The target is a DUF4440 domain-containing protein from Pseudomonas, or possibly one domain of it: MIHITEEIRSHIHDLEGRRYRAMLEGDIDTFITLSHPGLTYTHSTGVVDSLSSYVAKCMDGYYQYLNLDVPIDNIQVLGNVAIVHGRMAGEIVAGGTHKTLNNRTLSIWSSLGGEWKFLAYQPTPIK

The starting binder is a nanobody of 119 residues: QVQLQESGGGLVQPGGSLRLSCAASGFTVSDRFMYWVRQAPEKGLEWVSTITAGDGITYYKDSVKGRFTVSRDNAKNTLYLQMNSLKPEDAAQYYCATGDKGKRPLQYRGQGTQVTVSS

Folding the sequences together gives this model.
């Protein structure tokens, strides 16, 4: 049967925006609260961080997000899973190196105990 | 003015327990996200646990969940880490940490306290 899917889509849209804002502002507190403990965060280099390793790198100042344009193209809600298709374009510093990003993105949110948590992220560079 | 002092480390056998303390001054522990991090020799910092400001919701690295418990005593302005079922991989220098709102969570941290797990 049909979920209250539009309310969930609107909620996921807001959460995805909050996640990116937390990353842009270096708000690690908010990022941790939005994240599933089993998070897998893939970078366009192919490196995969866990929640723990991503947070540790952010605490060390390894990642800095200088500006981001992060339009959301589509949100699919399938039970307790939400799939977000979007883009991530902007400038970052990673390990002291300035990088320009232009990626198509996939973000996965999962409902855990009635709360939606950021579970997975994977980008593909746009050439 | 913000100061953090860790204590309670020591030598323990595998399977043993320790309770770490983090005495805070210059701020109220319940007003900030408080962190436990650790560092083993020749390794980077590793996040262990967080307790949120206000409502005190707790988060743990997967490998310590169920074995470690973060808590605070607001009357003593002290953060705790109860460590049970200790393993050799838990051996490290442990730090508590916090930051001003909107700043890095490692803006302030103490000197650390050493946890050693003998085989």
């Amino acid at each position: 049967m049909i979920h209250i899917t539009e309310e969930i889509r609107s909620h996921i849209h807001d959460l995805e925006g909050r996640r990116y804002r937390a990353m842009l502002e270096g708000d690690i507190d908010t990022f941790i609260t939005l994240s599933h403990p089993g998070l897998t965060y893939t970078h366009s280099t192919g490196v995969v961080d866990s929640l723990s390793s991503y947070v540790a790198k952010c605490m060390d100042g390894y990642y800095q997000y200088l500006n981001l344009d992060v339009p959301i193209d589509n949100i699919q809600v399938l039970g307790n899973v939400a799939i977000v298709h979007g883009r991530m374009a902007g400038e970052i510093v990673a390990g002291g190196t300035h990088k320009t990003l232009n990626n198509r993105t996939l973000s996965i949110w999962s409902s855990l105990g009635g709360e939606w948590k950021f579970l997975a992220y994977q980008p593909t560079p746009i050439k | 003015q913000v100061q953090l002092q860790e204590s309670g480390g020591g030598l323990v056998q595998p399977g043993g327990s320790l309770r770490l303390s983090c005495a805070a001054s210059g701020f109220t522990v319940s007003d900030r996200f408080m962190y436990w991090v650790r560092q083993a020799p020749e390794k980077g910092l590793e996040w262990v646990s967080t307790i949120t400001a206000g409502d005190g919701i707790t988060y743990y690295k997967d490998s310590v969940k169920g074995r470690f418990t973060v808590s605070r005593d607001n009357a003593k302005n002290t953060l705790y880490l109860q460590m049970n079922s200790l393993k050799p991989e838990d051996a490290a220098q442990y730090y508590c940490a916090t930051g001003d709102k909107g700043k890095r969570p490692l803006q302030y941290r103490g000197q650390g306290t050493q946890v050693t797990v003998s085989s």

The site is mostly helical, covering parts of the target from Leu24 to Thr33 and from Leu51 to Asp60, with Gly26 and Asp27 in a loop. The nanobody meets it with Phe33 and Tyr35 of CDR1, Trp47 of the framework, Tyr59 of CDR2, and Pro105 and Leu106 of CDR3. Numbering is sequential along each chain and follows no antibody scheme. All structures here, and all effects on binding, are computed estimates rather than measurements.

The first mutant carries Gly99→Ala in CDR3, where the glycine has no stable contact with the target. Predicted affinity rises sharply. The alanine makes no stable contact either, but the binder's Arg104 now rests against target Gly26. Alanine allows fewer backbone conformations than glycine, so it may steady the loop in a useful shape. This mutant becomes the running best, the design on which new substitutions are made.

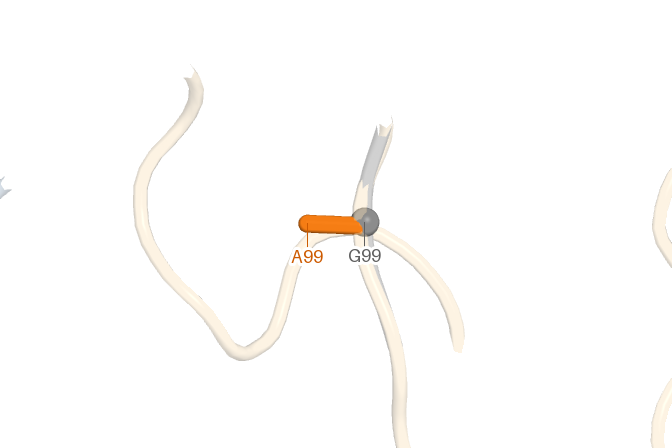
Gly99→Ala, with the earlier binder laid onto the new pose, the old residue in gray and the new in orange; target residues, otherwise blue, are too distant to be drawn. Only one of the repeated predictions is pictured each time, with dashes for its possible hydrogen bonds; the description keeps to bonds found in a majority of the models.

Tyr35→Phe alters a CDR1 residue that hydrogen-bonds to target Asp29 and lies against target Met59. The mutant is expected to be a much weaker binder, and it cannot be placed reliably on the target. Phenylalanine keeps the ring and lacks only the hydroxyl, which suggests that the hydrogen bond is an important anchor.

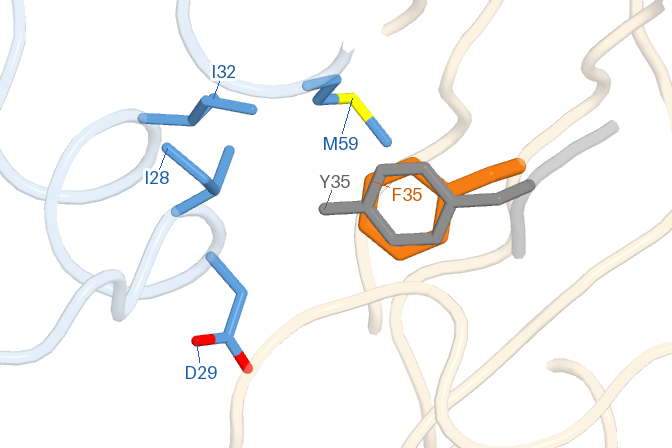
Tyr35→Phe beside target Ile28, Asp29, Ile32 and Met59.

In CDR3, Gly102→Tyr replaces a residue that just grazes target Asp27. This mutant comes out far behind in the prediction. No dependable binding pose emerges, so the cause is uncertain, but the loop may need glycine's small size or backbone freedom here.

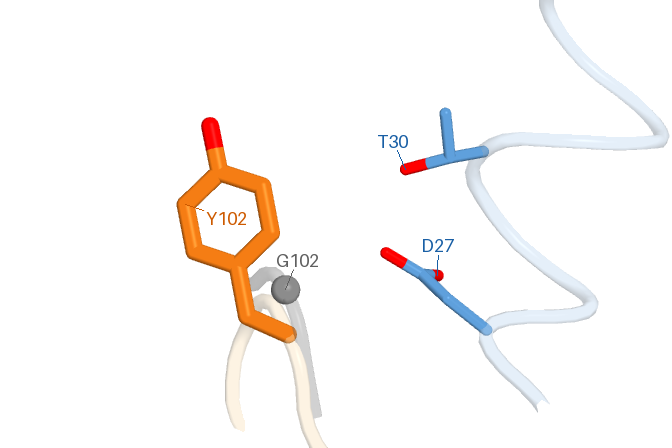
Gly102→Tyr with target Asp27 and Thr30.

Phe33→His changes a CDR1 ring that sits against target Asp29 and Ile32. The substitution is predicted to impair binding severely, leaving no well-defined complex. Histidine is aromatic but smaller and more polar, and is probably a poorer partner for the target's nonpolar Ile32.

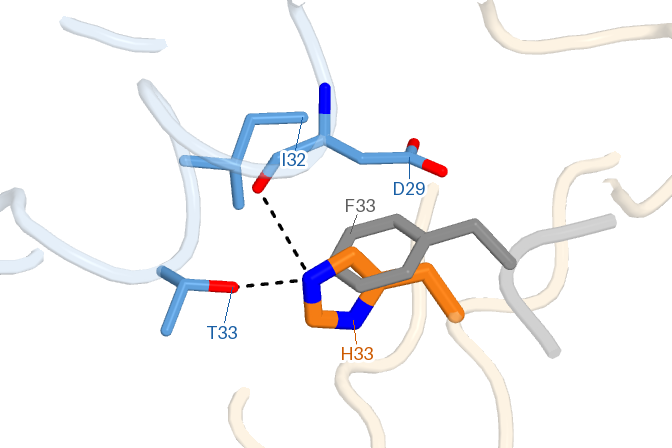
Phe33→His near target Asp29, Ile32 and Thr33.

Leu106→Val shortens a CDR3 side chain that leans on target Met59. The modelled interface improves. Valine only brushes that methionine, so the contacts do not explain the gain; one possibility is that its compact, β-branched shape suits the loop. The running best now carries Gly99→Ala/Leu106→Val.

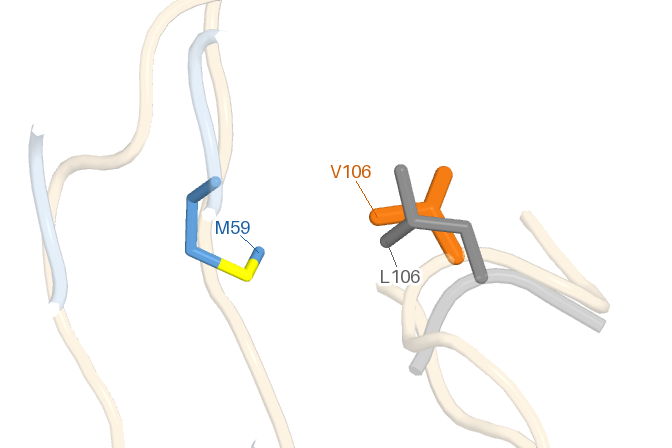
Leu106→Val next to target Met59.

In CDR2, Tyr59→Gln replaces a ring in contact with target Ile32 and Leu51. Predicted affinity falls steeply, and the nanobody's placement becomes uncertain. Both target residues are hydrophobic, and glutamine's polar amide is likely a poor cover for them.

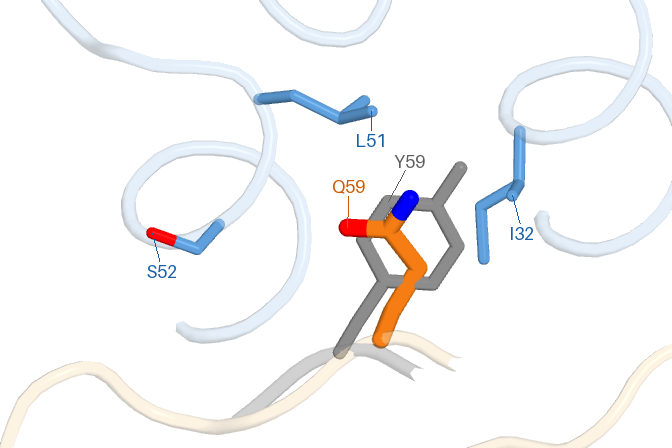
Tyr59→Gln with target Ile32, Leu51 and Ser52.

Tyr35→Phe comes up again, now in a binder that carries Val106. The tyrosine still donates a hydrogen bond to target Asp29 and touches target Met59. In the prediction the mutant lands far behind the running best, with no trustworthy pose. Seeing the same result in both backgrounds strengthens the case for the hydroxyl.

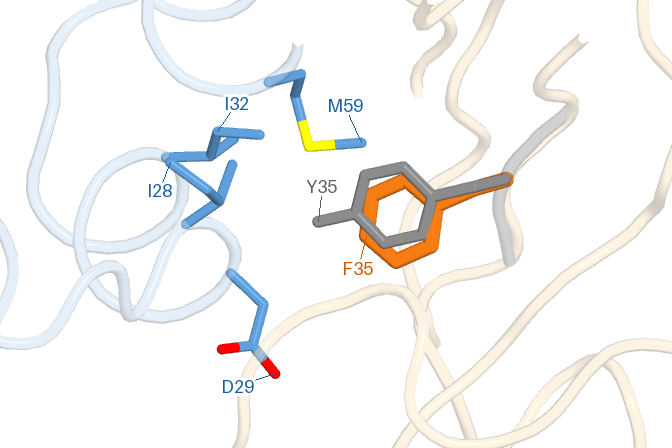
Tyr35→Phe in the Val106 background, with target Ile28, Asp29, Ile32 and Met59.

Arg104→Gln exchanges the CDR3 arginine that rests on target Gly26 for a shorter, neutral residue. A much weaker binder is expected, and no bound arrangement can be assigned with confidence. Arginine's reach may be needed to meet the target's loop. Its charge may also suit a stretch that includes target Glu25 and Asp27, although no salt bridge to either is seen.

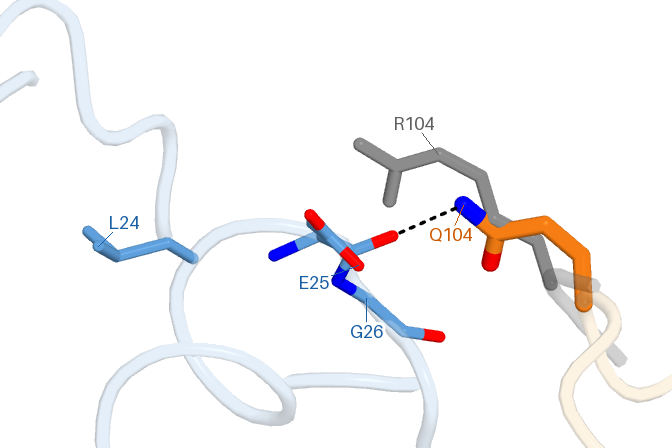
Arg104→Gln alongside target Leu24, Glu25 and Gly26.

One position along, Pro105→Phe replaces a residue nestled against target Ile28 and Met59. The modelled interface deteriorates badly, to the point that the pose is unreliable. Proline offers a small nonpolar surface and also restricts the backbone, so either added bulk or lost rigidity could be responsible.

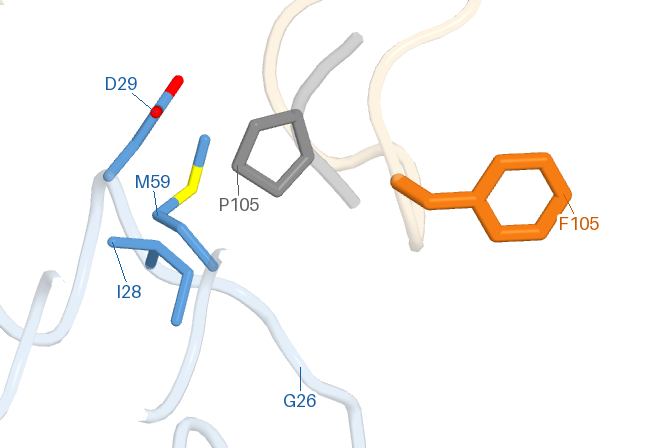
Pro105→Phe laid onto the earlier design's pose, with target Gly26, Ile28, Asp29 and Met59.

Tyr35→Ser puts a small hydroxyl-bearing residue in place of the tyrosine that spans target Asp29 and Met59. Predicted affinity falls a long way. Serine makes no hydrogen bond to the aspartate and hardly reaches the methionine. Taken with the phenylalanine mutants, this suggests that the position needs both parts of tyrosine, with the ring holding the hydroxyl far enough out to bond.

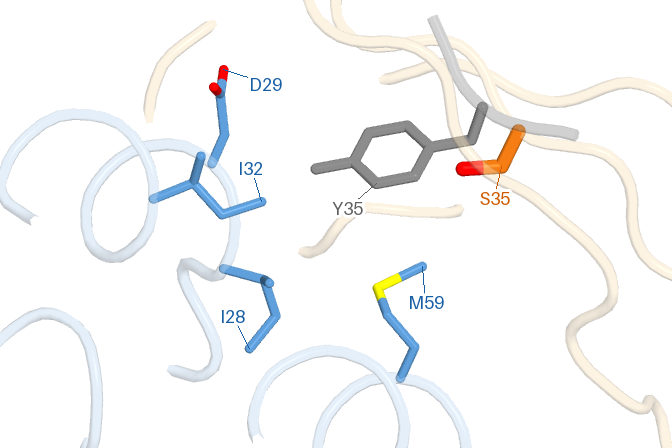
Tyr35→Ser shown with target Ile28, Asp29, Ile32 and Met59.

The binder's Thr28→Ile changes a CDR1 residue that has no lasting contact with the target. Predicted affinity stays about the same. The isoleucine also remains out of contact, which probably explains why the added hydrophobicity counts for little. The substitution is not carried forward.

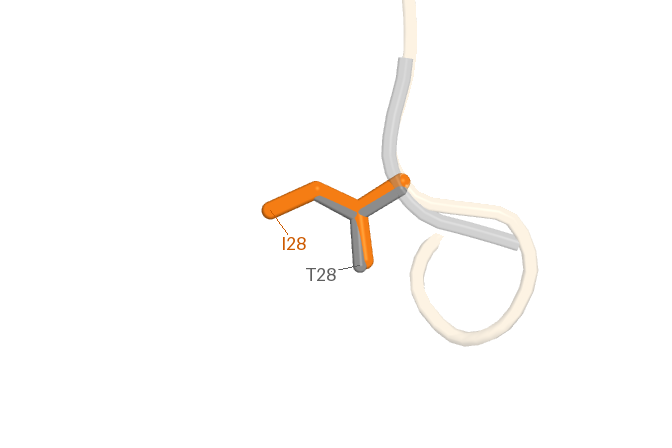
Thr28→Ile on the binder, with no target residue near enough to draw.

Phe33→Leu swaps the ring that meets target Asp29 and Ile32 for a branched aliphatic side chain. This is predicted to impair binding greatly, and no convincing complex results. Since neither leucine nor histidine can stand in, the position seems to need a side chain that is at once large, flat and nonpolar.

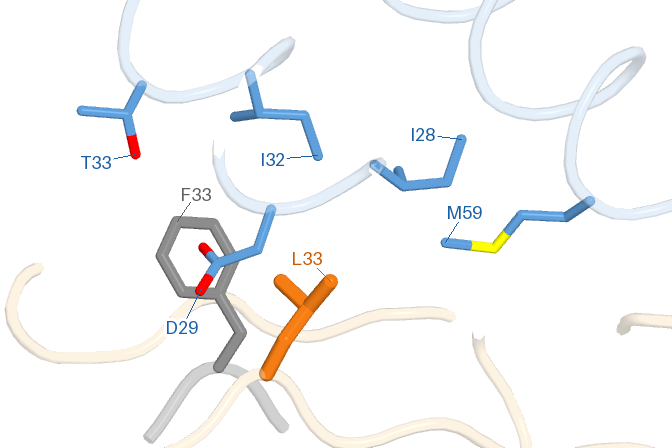
Phe33→Leu among target Ile28, Asp29, Ile32, Thr33 and Met59.

Gly102→Tyr returns in the Val106 background, where the glycine still skims target Asp27. The mutant is expected to be a far weaker binder. This time a shifted pose is obtained, in which the tyrosine finds no steady partner. The binder's Val37 gains contact with target Met59, and its Trp47 picks up target Ile32 and Leu51. In exchange, Trp47 loses target Ala56 and a backbone hydrogen bond with target Asp60, while the binder's Phe33 leaves target Ile32. A change in CDR3 can apparently disturb the seating of the whole nanobody.

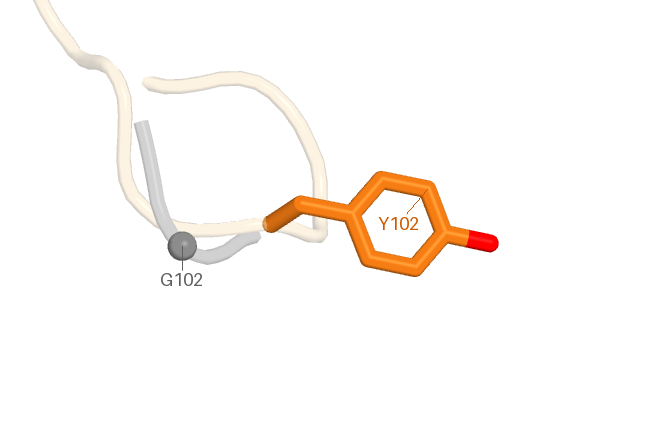
Gly102→Tyr, with the earlier binder laid onto the new pose and no target residue close enough to draw.

Tyr59→Trp enlarges the ring that covers target Ile32 and Leu51. The modelled interface deteriorates markedly. Tryptophan touches target Pro37, Leu51 and Ser52 but no longer Ile32, and the binder's Trp47 loses target Val55. The broad, rigid indole probably fits this patch poorly, even though it reaches new neighbors.

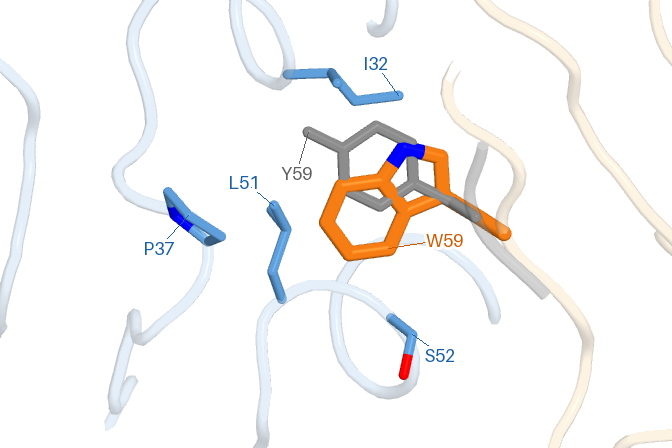
Tyr59→Trp with target Ile32, Pro37, Leu51 and Ser52.

Tyr59→Met replaces the same ring, over target Ile32 and Leu51, with an unbranched side chain. This mutant comes out ahead in the prediction. Methionine keeps both contacts and adds target Ser52 and Val55. Less polar than glutamine and more flexible than either ring, it can plausibly mold itself to the surface between the helices. The substitution joins the running best.

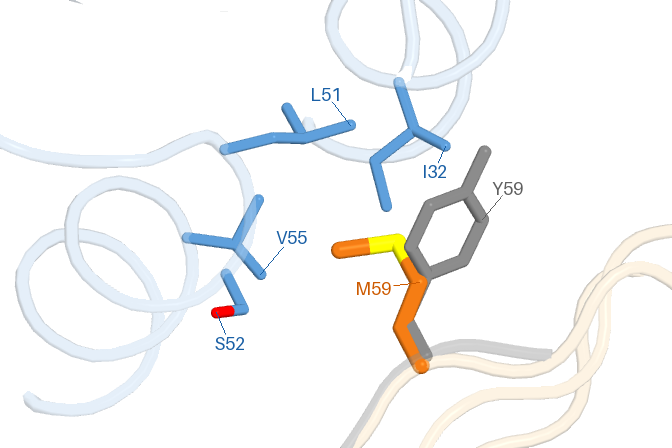
Tyr59→Met with target Ile32, Leu51, Ser52 and Val55.

Gly102→Asp introduces a negative charge where the glycine lightly touches target Asp27. Predicted affinity falls. The new aspartate holds no steady contact, and the binder's Tyr35 loses its hydrogen bond to target Asp29. The binder's Phe33 trades target Ile32 for Ile28 and Met59, its Thr52 picks up target Ile32, and its Trp47 loses target Ser52. Repulsion from the acidic target surface may contribute, but neutral tyrosine is also disfavored here, so the loss of glycine is the likelier common cause.

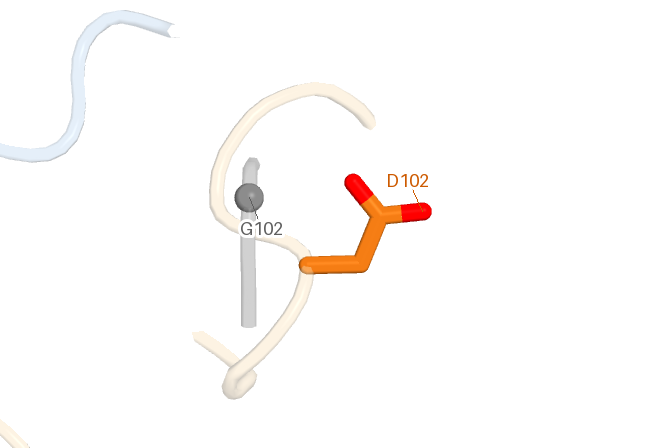
Gly102→Asp, with the earlier binder laid onto the new pose and no target residue within drawing distance.

The best design overall carries Tyr59→Met/Gly99→Ala/Leu106→Val and is expected to be a much stronger binder than the starting nanobody: QVQLQESGGGLVQPGGSLRLSCAASGFTVSDRFMYWVRQAPEKGLEWVSTITAGDGITMYKDSVKGRFTVSRDNAKNTLYLQMNSLKPEDAAQYYCATADKGKRPVQYRGQGTQVTVSS

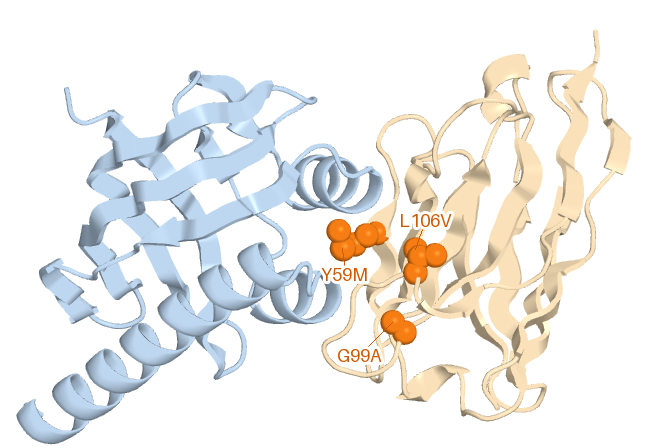
The final complex, with the target in pale blue, the binder in pale orange and the side chains changed by Tyr59→Met/Gly99→Ala/Leu106→Val as orange spheres.

Against this target, the predictions favor a binder that covers the hydrophobic surface of the helices and bonds to the acidic residues beside it. In CDR1, that means phenylalanine at 33 against target Asp29 and Ile32, and tyrosine at 35 to bond with target Asp29 while touching target Met59. Binder position 59 does best with flexible, nonpolar methionine, and poorly with a polar amide or a larger ring. The framework contributes too, though no mutant tests it: in the confidently modelled final complex, Trp47 lies across target Ser52, Val55, Ala56 and Met59 and has a backbone hydrogen bond with target Asp60. The binder's Lys61 forms a salt bridge with that same aspartate, and its Asp62 hydrogen-bonds to target Ser52.

In CDR3, the predictions favor Arg104 against target Gly26 and Pro105 against target Ile28 and Met59. They also favor alanine at 99, glycine at 102 and valine at 106, which touch the target little if at all and may act through the shape of the loop. They argue against bulk or negative charge at binder position 102, a large ring at 105, glutamine at 104, smaller side chains at 33, and any change that costs Tyr35 its hydrogen bond.